The target is the protein translation factor SUI1 homolog of Zea mays, a member of the eIF1 family, which helps the ribosome select a start codon. The site is a largely helical surface on which phenylalanines and small nonpolar side chains lie among acidic, basic and amide groups.

Target sequence: MSDLDIQIPTAFDPFAEANAGDSGAAAGSKDYVHVRIQQRNGRKSLTTVQGLKKEFSYSKILKDLKKEFCCNGTVVQDPELGQVIQLQGDQRKNVSNFLVQAGIVKKEHIKIHGF

The starting binder is an antibody Fv: VH: EVQLVQSGAEVKKPGASVKVSCKASGYTSRLTTMHWVRQAPGQGLEWIGYIFPGYGTTTYRRKFQGRVTMTADTSTSTVYMELSSLRSEDTAVYYCARRDLRTGVEGLDYWGQGTLVTVSS VL: DVQVTQSPSSLSASVGDRVTITCRSSQSSLWFDGIDLLSWYLHKPGKAPQLLIYEASNRFSGVPDRFSGSGSGTDFTLTISSLQPEDFATYYCQQQDDTRYTFGQGTKVEIK

Modelled complex:
Amino acid sequence: MSDLDIQIPTAFDPFAEANAGDSGAAAGSKDYVHVRIQQRNGRKSLTTVQGLKKEFSYSKILKDLKKEFCCNGTVVQDPELGQVIQLQGDQRKNVSNFLVQAGIVKKEHIKIHGF
Amino acid sequence: EVQLVQSGAEVKKPGASVKVSCKASGYTSRLTTMHWVRQAPGQGLEWIGYIFPGYGTTTYRRKFQGRVTMTADTSTSTVYMELSSLRSEDTAVYYCARRDLRTGVEGLDYWGQGTLVTVSS
Amino acid sequence: DVQVTQSPSSLSASVGDRVTITCRSSQSSLWFDGIDLLSWYLHKPGKAPQLLIYEASNRFSGVPDRFSGSGSGTDFTLTISSLQPEDFATYYCQQQDDTRYTFGQGTKVEIK
């Protein structure tokens, strides 16, 4: 049995072109994805991913990221930010590479932040 | 260890299509992109595009847009590249190569053995 | 489209020589956090290409330390500090834009 025997659900075709029109939100509120690092005293840092479009399955993406990056993680619901993916450790490079290569976000629409 | 095994050499006539397969074995993951690169006789390496099987995305070099189609069968760990409307300048060795997004290595770290495609009248 | 140009196109050298190959990209390869998306490969006839360097200066696993890469932005150099018999090959740099890869035209290193 190869590592690729795991079935990939197609229900999350995240590339369906039903973006909310052109995302016609206020002109200055670009649909950016924010990748941040949070340091806590005496604990491992956390990487957060905020702003993925709602049509994506956050839980399925998180499952892949946890398995493949060998880290803990969760999806939290934030009243202002919506769903936020949290990953243990500094996963900023790894998650950003994934998002761009999977076609989920263009490189120019990712903002990567430090502490 | 990762191995990429490609299908055998092909001889085609102009105007036909060719479909080359690349089967992965060993440690592989859902976070792997599979790239295709060719080398025509006396020429350098030319990137064609990639497929991200786990997410169904493809990206092609502009000059191949409309003539190339990449697909994957995740149940057999196999990706395919089909090139249509073949011309004599498509004669080349075609390589598949992987990028493992888990490691942070942006280069193509493992390559198949290559498939010679000859287009002749 | 990104253009990637190597210099020289070919060179002749002897075992033990120091060899330098340059790579110039028409667009910056720089990404966030100072990362340059530029790789180097070695290719021998009848064999698959081999990754040598990624991110401009990081040696891939198993690559001898006589291979080193340097540079940033648009200008990069591959150096072989002491050429060995197995190093006669064609060398390629490869730049990554967003998702698209561009190879240089190659530099053939031949035995003198």
């Amino acid at each position: 049995m190869s590592d690729l025997d795991i079935q990939i659900p197609t229900a999350f075709d995240p590339f369906a072109e039903a973006n909310a029109g052109d995302s016609g939100a206020a002109a200055g509120s670009k649909d950016y994805v924010h990748v941040r690092i949070q340091q806590r005293n005496g604990r491992k840092s956390l990487t957060t991913v905020q702003g993925l479009k709602k049509e994506f399955s956050y839980s399925k993406i998180l499952k892949d990221l946890k398995k493949e990056f060998c880290c803990n993680g969760t999806v939290v619901q934030d009243p202002e930010l919506g769903q936020v993916i949290q990953l243990q450790g500094d996963q900023r490079k790894n998650v950003s590479n994934f998002l761009v290569q999977a076609g989920i976000v263009k490189k120019e629409h990712i903002k990567i932040h430090g502490f | 260890e990762v191995q990429l095994v490609q299908s055998g050499a092909e001889v085609k006539k102009p105007g036909a299509s060719v479909k080359v397969s690349c089967k992965a074995s060993g440690y592989t993951s859902r976070l792997t992109t599979m790239h295709w690169v060719r080398q025509a006789p006396g020429q350098g390496l030319e990137w064609i595009g990639y497929i991200f099987p786990g997410y169904g995305t493809t990206t092609y070099r502009r000059k191949f847009q409309g003539r190339v189609t990449m697909t994957a069968d995740t149940s057999t760990s196999t990706v395919y590249m089909e090139l249509s409307s073949l011309r004599s300048e498509d004669t080349a060795v075609y390589y598949c190569a992987r990028r493992d997004l888990r490691t942070g290595v942006e280069g193509l770290d493992y390559w198949g053995q290559g498939t010679l495609v000859t287009v002749s009248s | 489209d990104v253009q990637v140009t190597q210099s020289p196109s070919s060179l002749s050298a002897s075992v033990g020589d120091r060899v330098t190959i340059t790579c110039r990209s028409s667009q910056s390869s720089l990404w966030f956090d100072g990362i340059d998306l530029l790789s180097w490969y070695l290719h021998k006839p009848g064999k698959a290409p081999q990754l040598l360097i990624y991110e401009a200066s990081n040696r891939f696993s198993g690559v001898p330390d006589r291979f080193s890469g340097s540079g940033s932005g648009t200008d990069f150099t591959l150096t072989i500090s002491s050429l060995q018999p197995e190093d006669f090959a064609t060398y390629y740099c490869q730049q990554q834009d967003d998702t698209r890869y561009t190879f240089g035209q190659g530099t053939k290193v031949e035995i003198k």

Nothing here is measured: the structures are predictions, and every outcome is inferred from them. Numbering is sequential along each chain. Binder residues carry the prefix VH or VL, and residues without one belong to the target.

In the starting model, VH L31, VH F52 and VH Y55 gather around target F98, while VH R30 and VH R102 pair with D64 and E68. VH E106 and VL E55 meet K93, and VL W31 lies across S96, N97 and K107. This design is the current lead until a variant ranks better.

The first variant carries VL D98G in CDR-L3, removing an aspartate that forms a salt bridge with K107 but sits near the like-charged E108. It ranks about the same as the current lead and is not kept. The glycine backbone hydrogen bonds to Q101, which, with the relief of repulsion, may offset the lost ion pair.

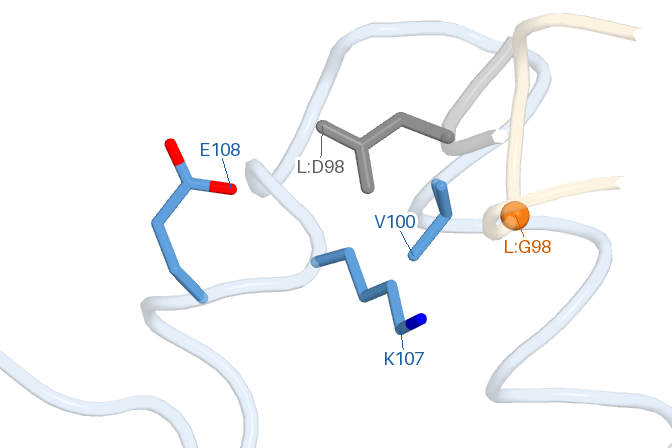
VL D98G is shown with target V100, K107 and E108, with the old side chain in gray, the new residue in orange and the target's residues in blue. Here and below, any dashes link polar atoms that lie close in one sampled model; some don't hold up in repeat predictions, and the text doesn't count them.

VH E106L in CDR-H3 replaces a salt-bridge partner of K93, and VL W31Y in CDR-L1 shrinks the ring that covers S96, N97 and K107. The pair is predicted to be tolerated, without gain. The leucine only grazes N97, while the tyrosine hydrogen bonds to N97 and Q101, so new polar contacts plausibly balance the old.

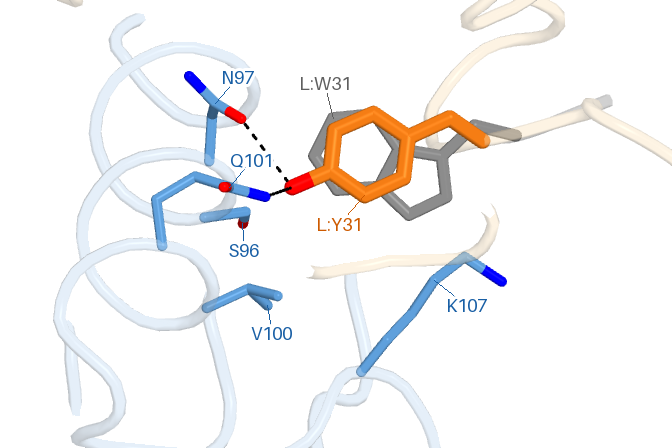
VL W31Y is shown near target S96, N97, Q101 and K107, with the old binder overlaid on the new pose.

In CDR-H2, VH Y55H alters a tyrosine that hydrogen bonds to D64 and rests against F98 and A102. The variant ranks far worse. No reliable pose emerges, so its contacts cannot be read. Histidine is shorter and more polar, and probably cannot both cover the nonpolar patch and reach the carboxylate.

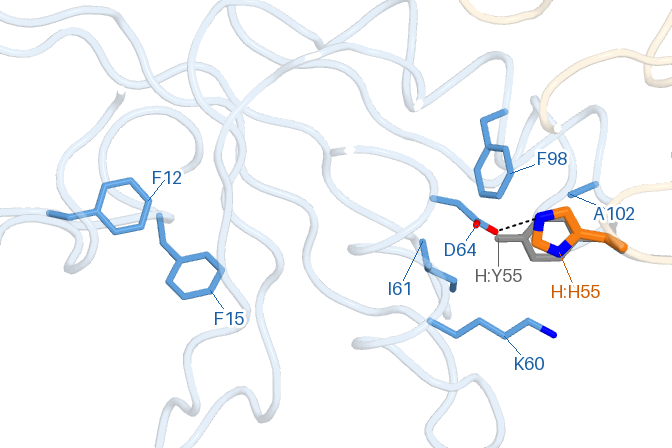
VH Y55H is shown with target residues including K60, D64, F98 and A102.

VH T28F puts an aromatic ring at a CDR-H1 position with no consistent target contact. The ranking is essentially unchanged. The phenylalanine finds no lasting partner either, suggesting that this position contributes little to recognition.

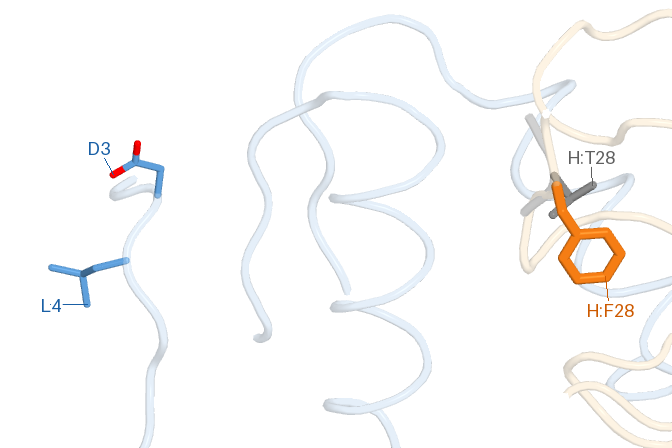
VH T28F appears with target D3 and L4.

The next variant combines VH Y27N, at another CDR-H1 position without a regular partner, with VH R102V, which removes a CDR-H3 salt bridge to E68. It ranks slightly worse. The valine touches E68 and F69, and VH R30 picks up a bridge to E68 while losing its packing against D64. This may be incomplete compensation, although the two mutations cannot be separated.

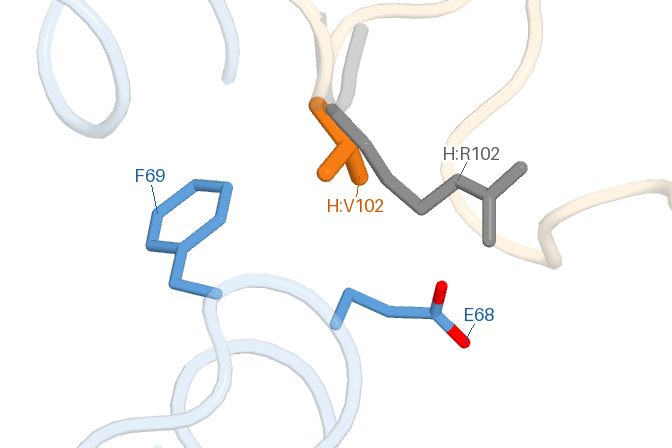
VH R102V is shown beside target E68 and F69.

VH R30T replaces the CDR-H1 arginine that pairs with D64 close to the positive K60, and VL W31G strips the indole from S96, N97 and K107. Together they are predicted to be tolerated, and the current lead stays. The threonine hydrogen bonds to E68, the glycine scarcely reaches K107, and the backbone of VL L30 bonds to that lysine. These substitute contacts may make up for the missing side chains.

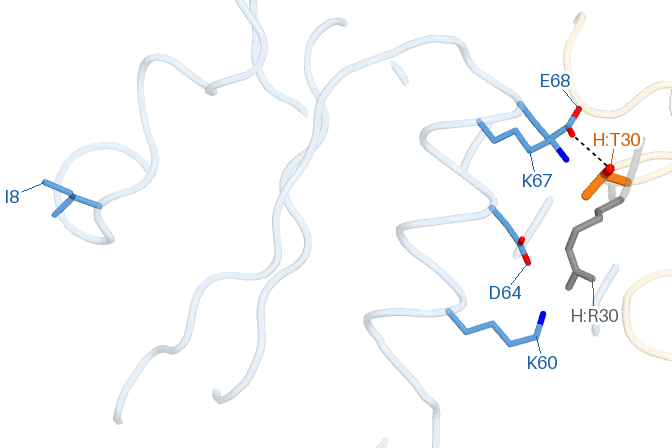
VH R30T is drawn with target residues including K60, D64, K67 and E68.

VH S29R lengthens a CDR-H1 serine that only brushes E68, while VH R99K changes a CDR-H3 arginine lying against Q101. This variant ranks better and becomes the current lead. The new arginine forms a salt bridge with E68 and hydrogen bonds to its backbone, as VH R102 gives up its own bridge; the lysine has little contact with Q101. The closer engagement of E68 is a plausible cause, but neither mutation is tested alone.

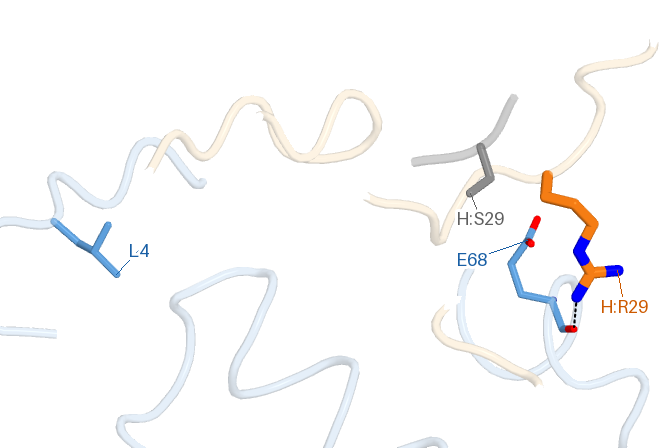
VH S29R is shown with target L4 and E68.

On this background, VH T103Y enlarges a CDR-H3 residue at the fringe of N94, and VL F32L changes a CDR-L1 ring that now contacts S96, K107, I110 and I112. The combination is predicted to be damaging. The tyrosine meets K93 and makes a backbone hydrogen bond to N94, but the leucine loses S96, and VL W31 no longer hydrogen bonds to that serine. A poorer fit of CDR-L1 may outweigh the additions.

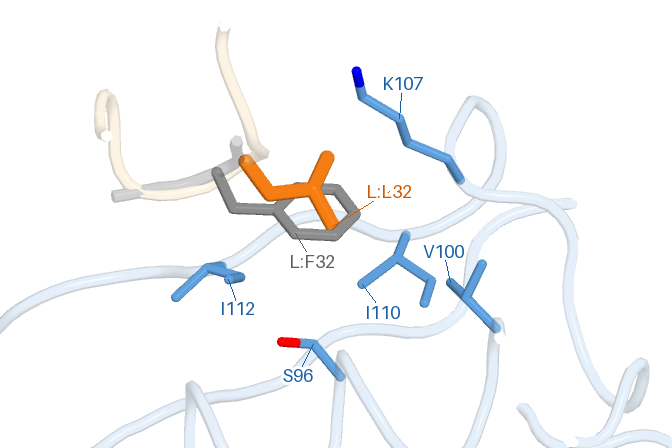
VL F32L is shown among target S96, V100, K107, I110 and I112.

VH F52T removes the CDR-H2 ring from F98, Q101 and A102. With it comes VL W31N, replacing a tryptophan that touches K93, V100 and K107 and hydrogen bonds to S96 and N97. The variant ranks worse. The threonine holds only A102, the asparagine makes marginal contacts, and the pose shifts, with the loss of salt bridges to D64 and E68. Since an earlier variant tolerates glycine in place of VL W31, the missing phenylalanine is the likelier cause.

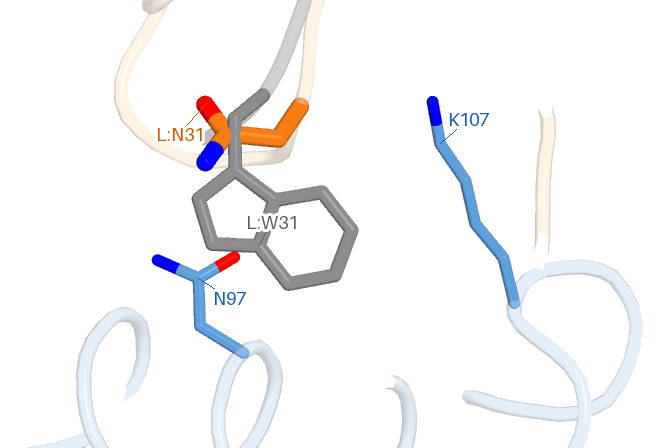
VL W31N is shown with target N97 and K107, with the old binder superposed on the new pose.

In CDR-L1, VL D33L replaces an aspartate that forms a salt bridge with K93 in the current lead. The mutation is predicted to be damaging. Leucine lies against R92, K93 and F115, while VL W31 loses its hydrogen bonds to S96 and N97. In this setting, nonpolar contact apparently does not repay the polar interactions given up.

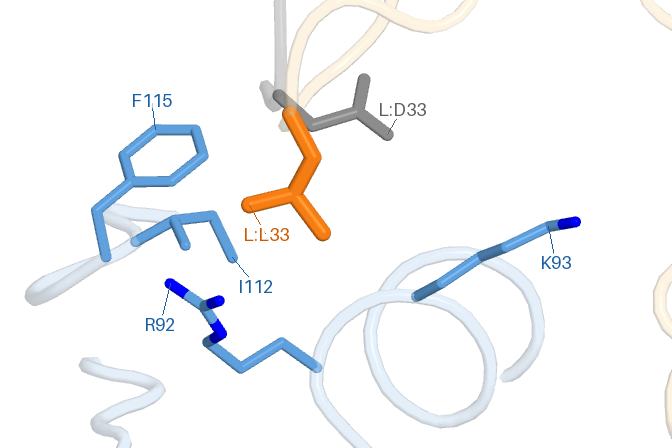
VL D33L is drawn with target R92, K93, I112 and F115.

VH K99Y, at a lysine that just reaches Q101, is paired with VL D98G, at an aspartate that touches K107, sits near E108 and bonds to Q101 through its backbone. The result ranks far worse. The tyrosine presses against Q101, the backbone bond to that glutamine disappears, and VH L101 moves from Q101 to N97 and F98. Rearrangement around Q101 may be responsible, but the loss cannot be assigned to one mutation.

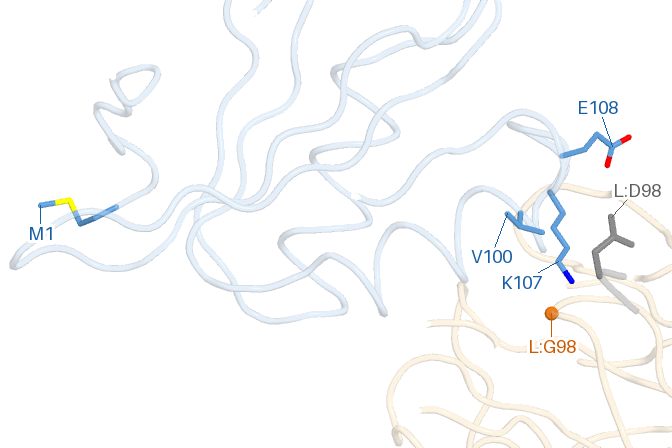
VL D98G appears with target residues including V100, K107 and E108.

VH K99Y is next combined with VH R102K, changing the same lysine near Q101 and an arginine that now leans on F69. This variant ranks level with the current lead and is set aside. Here the tyrosine merely skims N97, and the new lysine lightly meets E68 and N94. Tyrosine can therefore be accommodated, and the preceding loss seems to depend on the combination.

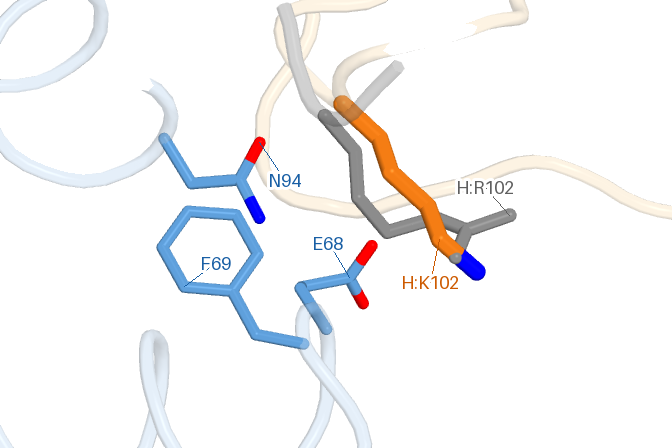
VH R102K is shown with target E68, F69 and N94.

VH E106Q neutralizes a CDR-H3 glutamate whose contact in the current lead is a hydrogen bond to N97. The mutation is predicted to be advantageous and is carried forward. Glutamine keeps the same bond, so the contacts do not explain the gain. One possibility is that an amide costs less to desolvate than a carboxylate lacking a salt bridge to the target.

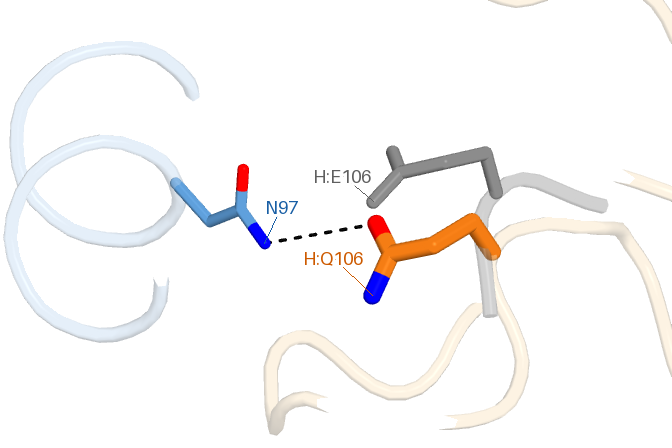
VH E106Q is shown beside target N97, with the old binder overlaid on the new pose.

VH G54A adds a methyl group to a CDR-H2 glycine whose backbone bonds to K60, and VL D98G again removes the aspartate that pairs with K107 near E108. The variant ranks better, and both mutations enter the current lead. Alanine has only faint contact with K60, the new glycine retains the backbone bond to Q101, and VL W31 gains contact with K93 and I112. Less repulsion from E108 may help, but VL D98G alone is neutral in the starting design, so the alanine or the changed background may matter as much.

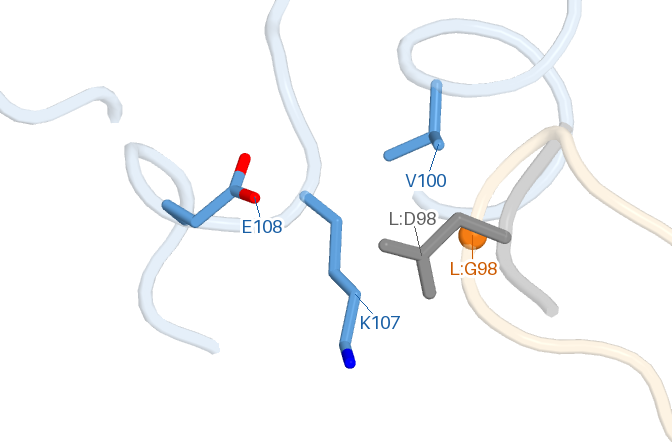
VL D98G is drawn with target V100, K107 and E108.

VH R29S and VH R102K replace two arginines that lie against E68, the second also touching F69. The ranking holds steady, and the current lead is retained. The restored serine hardly meets E68, but the lysine forms a salt bridge with it. This suggests that the glutamate can be served from either CDR-H1 or CDR-H3.

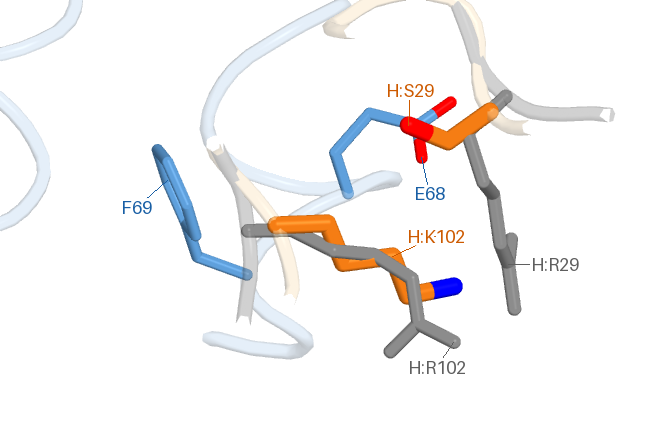
VH R29S and VH R102K are shown with target E68 and F69.

VH T58I changes a CDR-H2 threonine that has no persistent contact with the target. It is predicted to be tolerated and is not adopted. Isoleucine likewise stays clear of the target, which probably explains why the lost hydroxyl matters little.

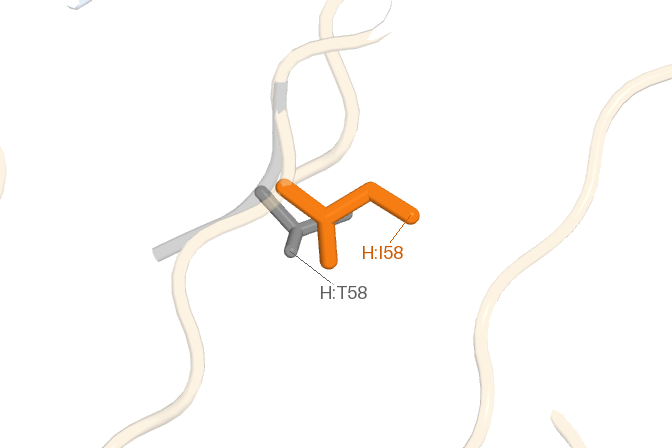
VH T58I is shown with no target residue near enough to draw.

VH Q106L replaces the glutamine that touches K93 and hydrogen bonds to N97, and VL Q96L replaces a CDR-L3 glutamine at the margin of N97 and Q101. The variant ranks about the same. The VH leucine keeps the contact with K93, and the VL leucine stays peripheral to Q101. The hydrogen bond to N97 thus appears dispensable here.

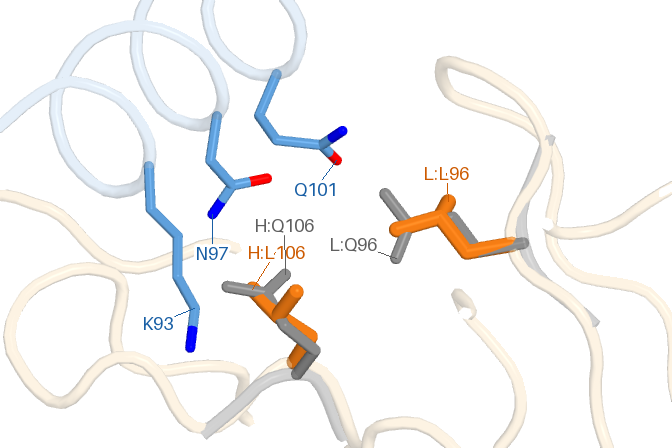
VH Q106L and VL Q96L are shown with target K93, N97 and Q101, with the old binder superposed on the new pose.

VL D33L returns in a current lead where the aspartate pairs with R92 instead of K93. This time it is predicted to be tolerated, though it brings no advantage. The leucine and its neighbor VL F32 both contact F115. The bridge to R92 may be easier to trade for nonpolar contact than the earlier one to K93.

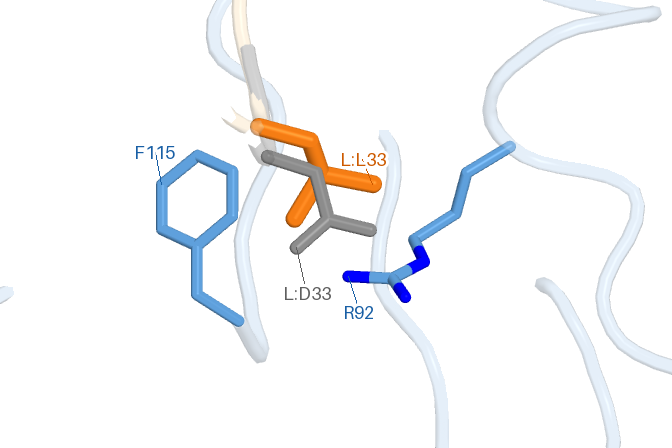
VL D33L appears beside target R92 and F115.

VH Q106R joins VL D33L, changing both the glutamine at K93 and N97 and the aspartate paired with R92. There is no appreciable change in rank. The arginine finds no stable partner, and the leucine only grazes R92 and F115. Neighbors may compensate, as VH V105 now touches K93 and the backbone of VH G104 bonds to N97 instead of K93.

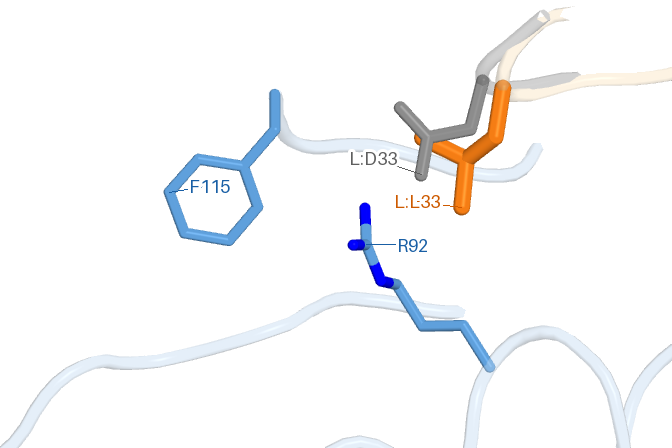
VL D33L is shown in this double variant with target R92 and F115.

The best design overall carries VH S29R, VH G54A, VH R99K, VH E106Q and VL D98G. It ranks far better than the start, and its interface is predicted with confidence.

Final sequence: VH: EVQLVQSGAEVKKPGASVKVSCKASGYTRRLTTMHWVRQAPGQGLEWIGYIFPAYGTTTYRRKFQGRVTMTADTSTSTVYMELSSLRSEDTAVYYCARKDLRTGVQGLDYWGQGTLVTVSS VL: DVQVTQSPSSLSASVGDRVTITCRSSQSSLWFDGIDLLSWYLHKPGKAPQLLIYEASNRFSGVPDRFSGSGSGTDFTLTISSLQPEDFATYYCQQQDGTRYTFGQGTKVEIK

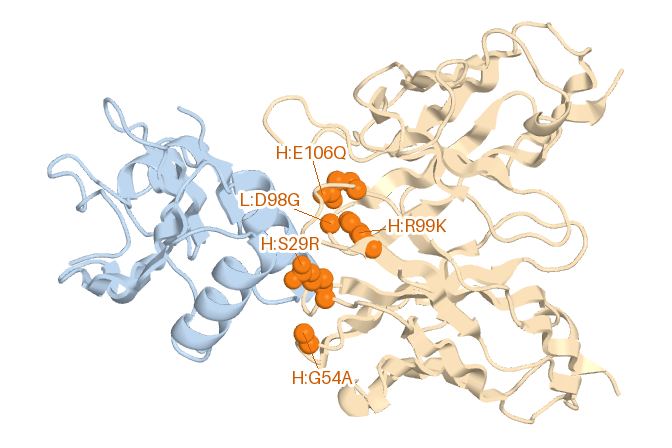
The whole final complex is shown with the target in pale blue, the binder in pale orange and the side chains that differ from the start as orange spheres.

The predictions favor a binder that covers target F98 and A102 with aromatic side chains. VH Y55, which also hydrogen bonds to D64, has the clearest support, with VH F52 and the aliphatic VH L31 alongside. The acidic edge at D64 and E68 suits basic or hydrogen-bonding residues at VH positions 29, 30 and 102, with some freedom in which one supplies the contact. Q101 is surrounded by VH Y50, VH L101, VL Y101 and the backbone of VL G98.

On the basic side, the favored design places VL D33, VL E55 and VL D97 opposite R92, K93 and K107, and lays VL W31 and VL F32 over K93 and I112. Neutral glutamine is preferred to glutamate at VH position 106, although variants with leucine or arginine there are tolerated. The predictions argue against histidine at VH position 55, against the paired mutations that remove the rings of VH F52 or VL F32, against combining VH K99Y with VL D98G, and against replacing VL D33 with leucine while it pairs with K93. Added hydrophobic bulk outside the interface, at VH positions 28 and 58, brings no predicted benefit.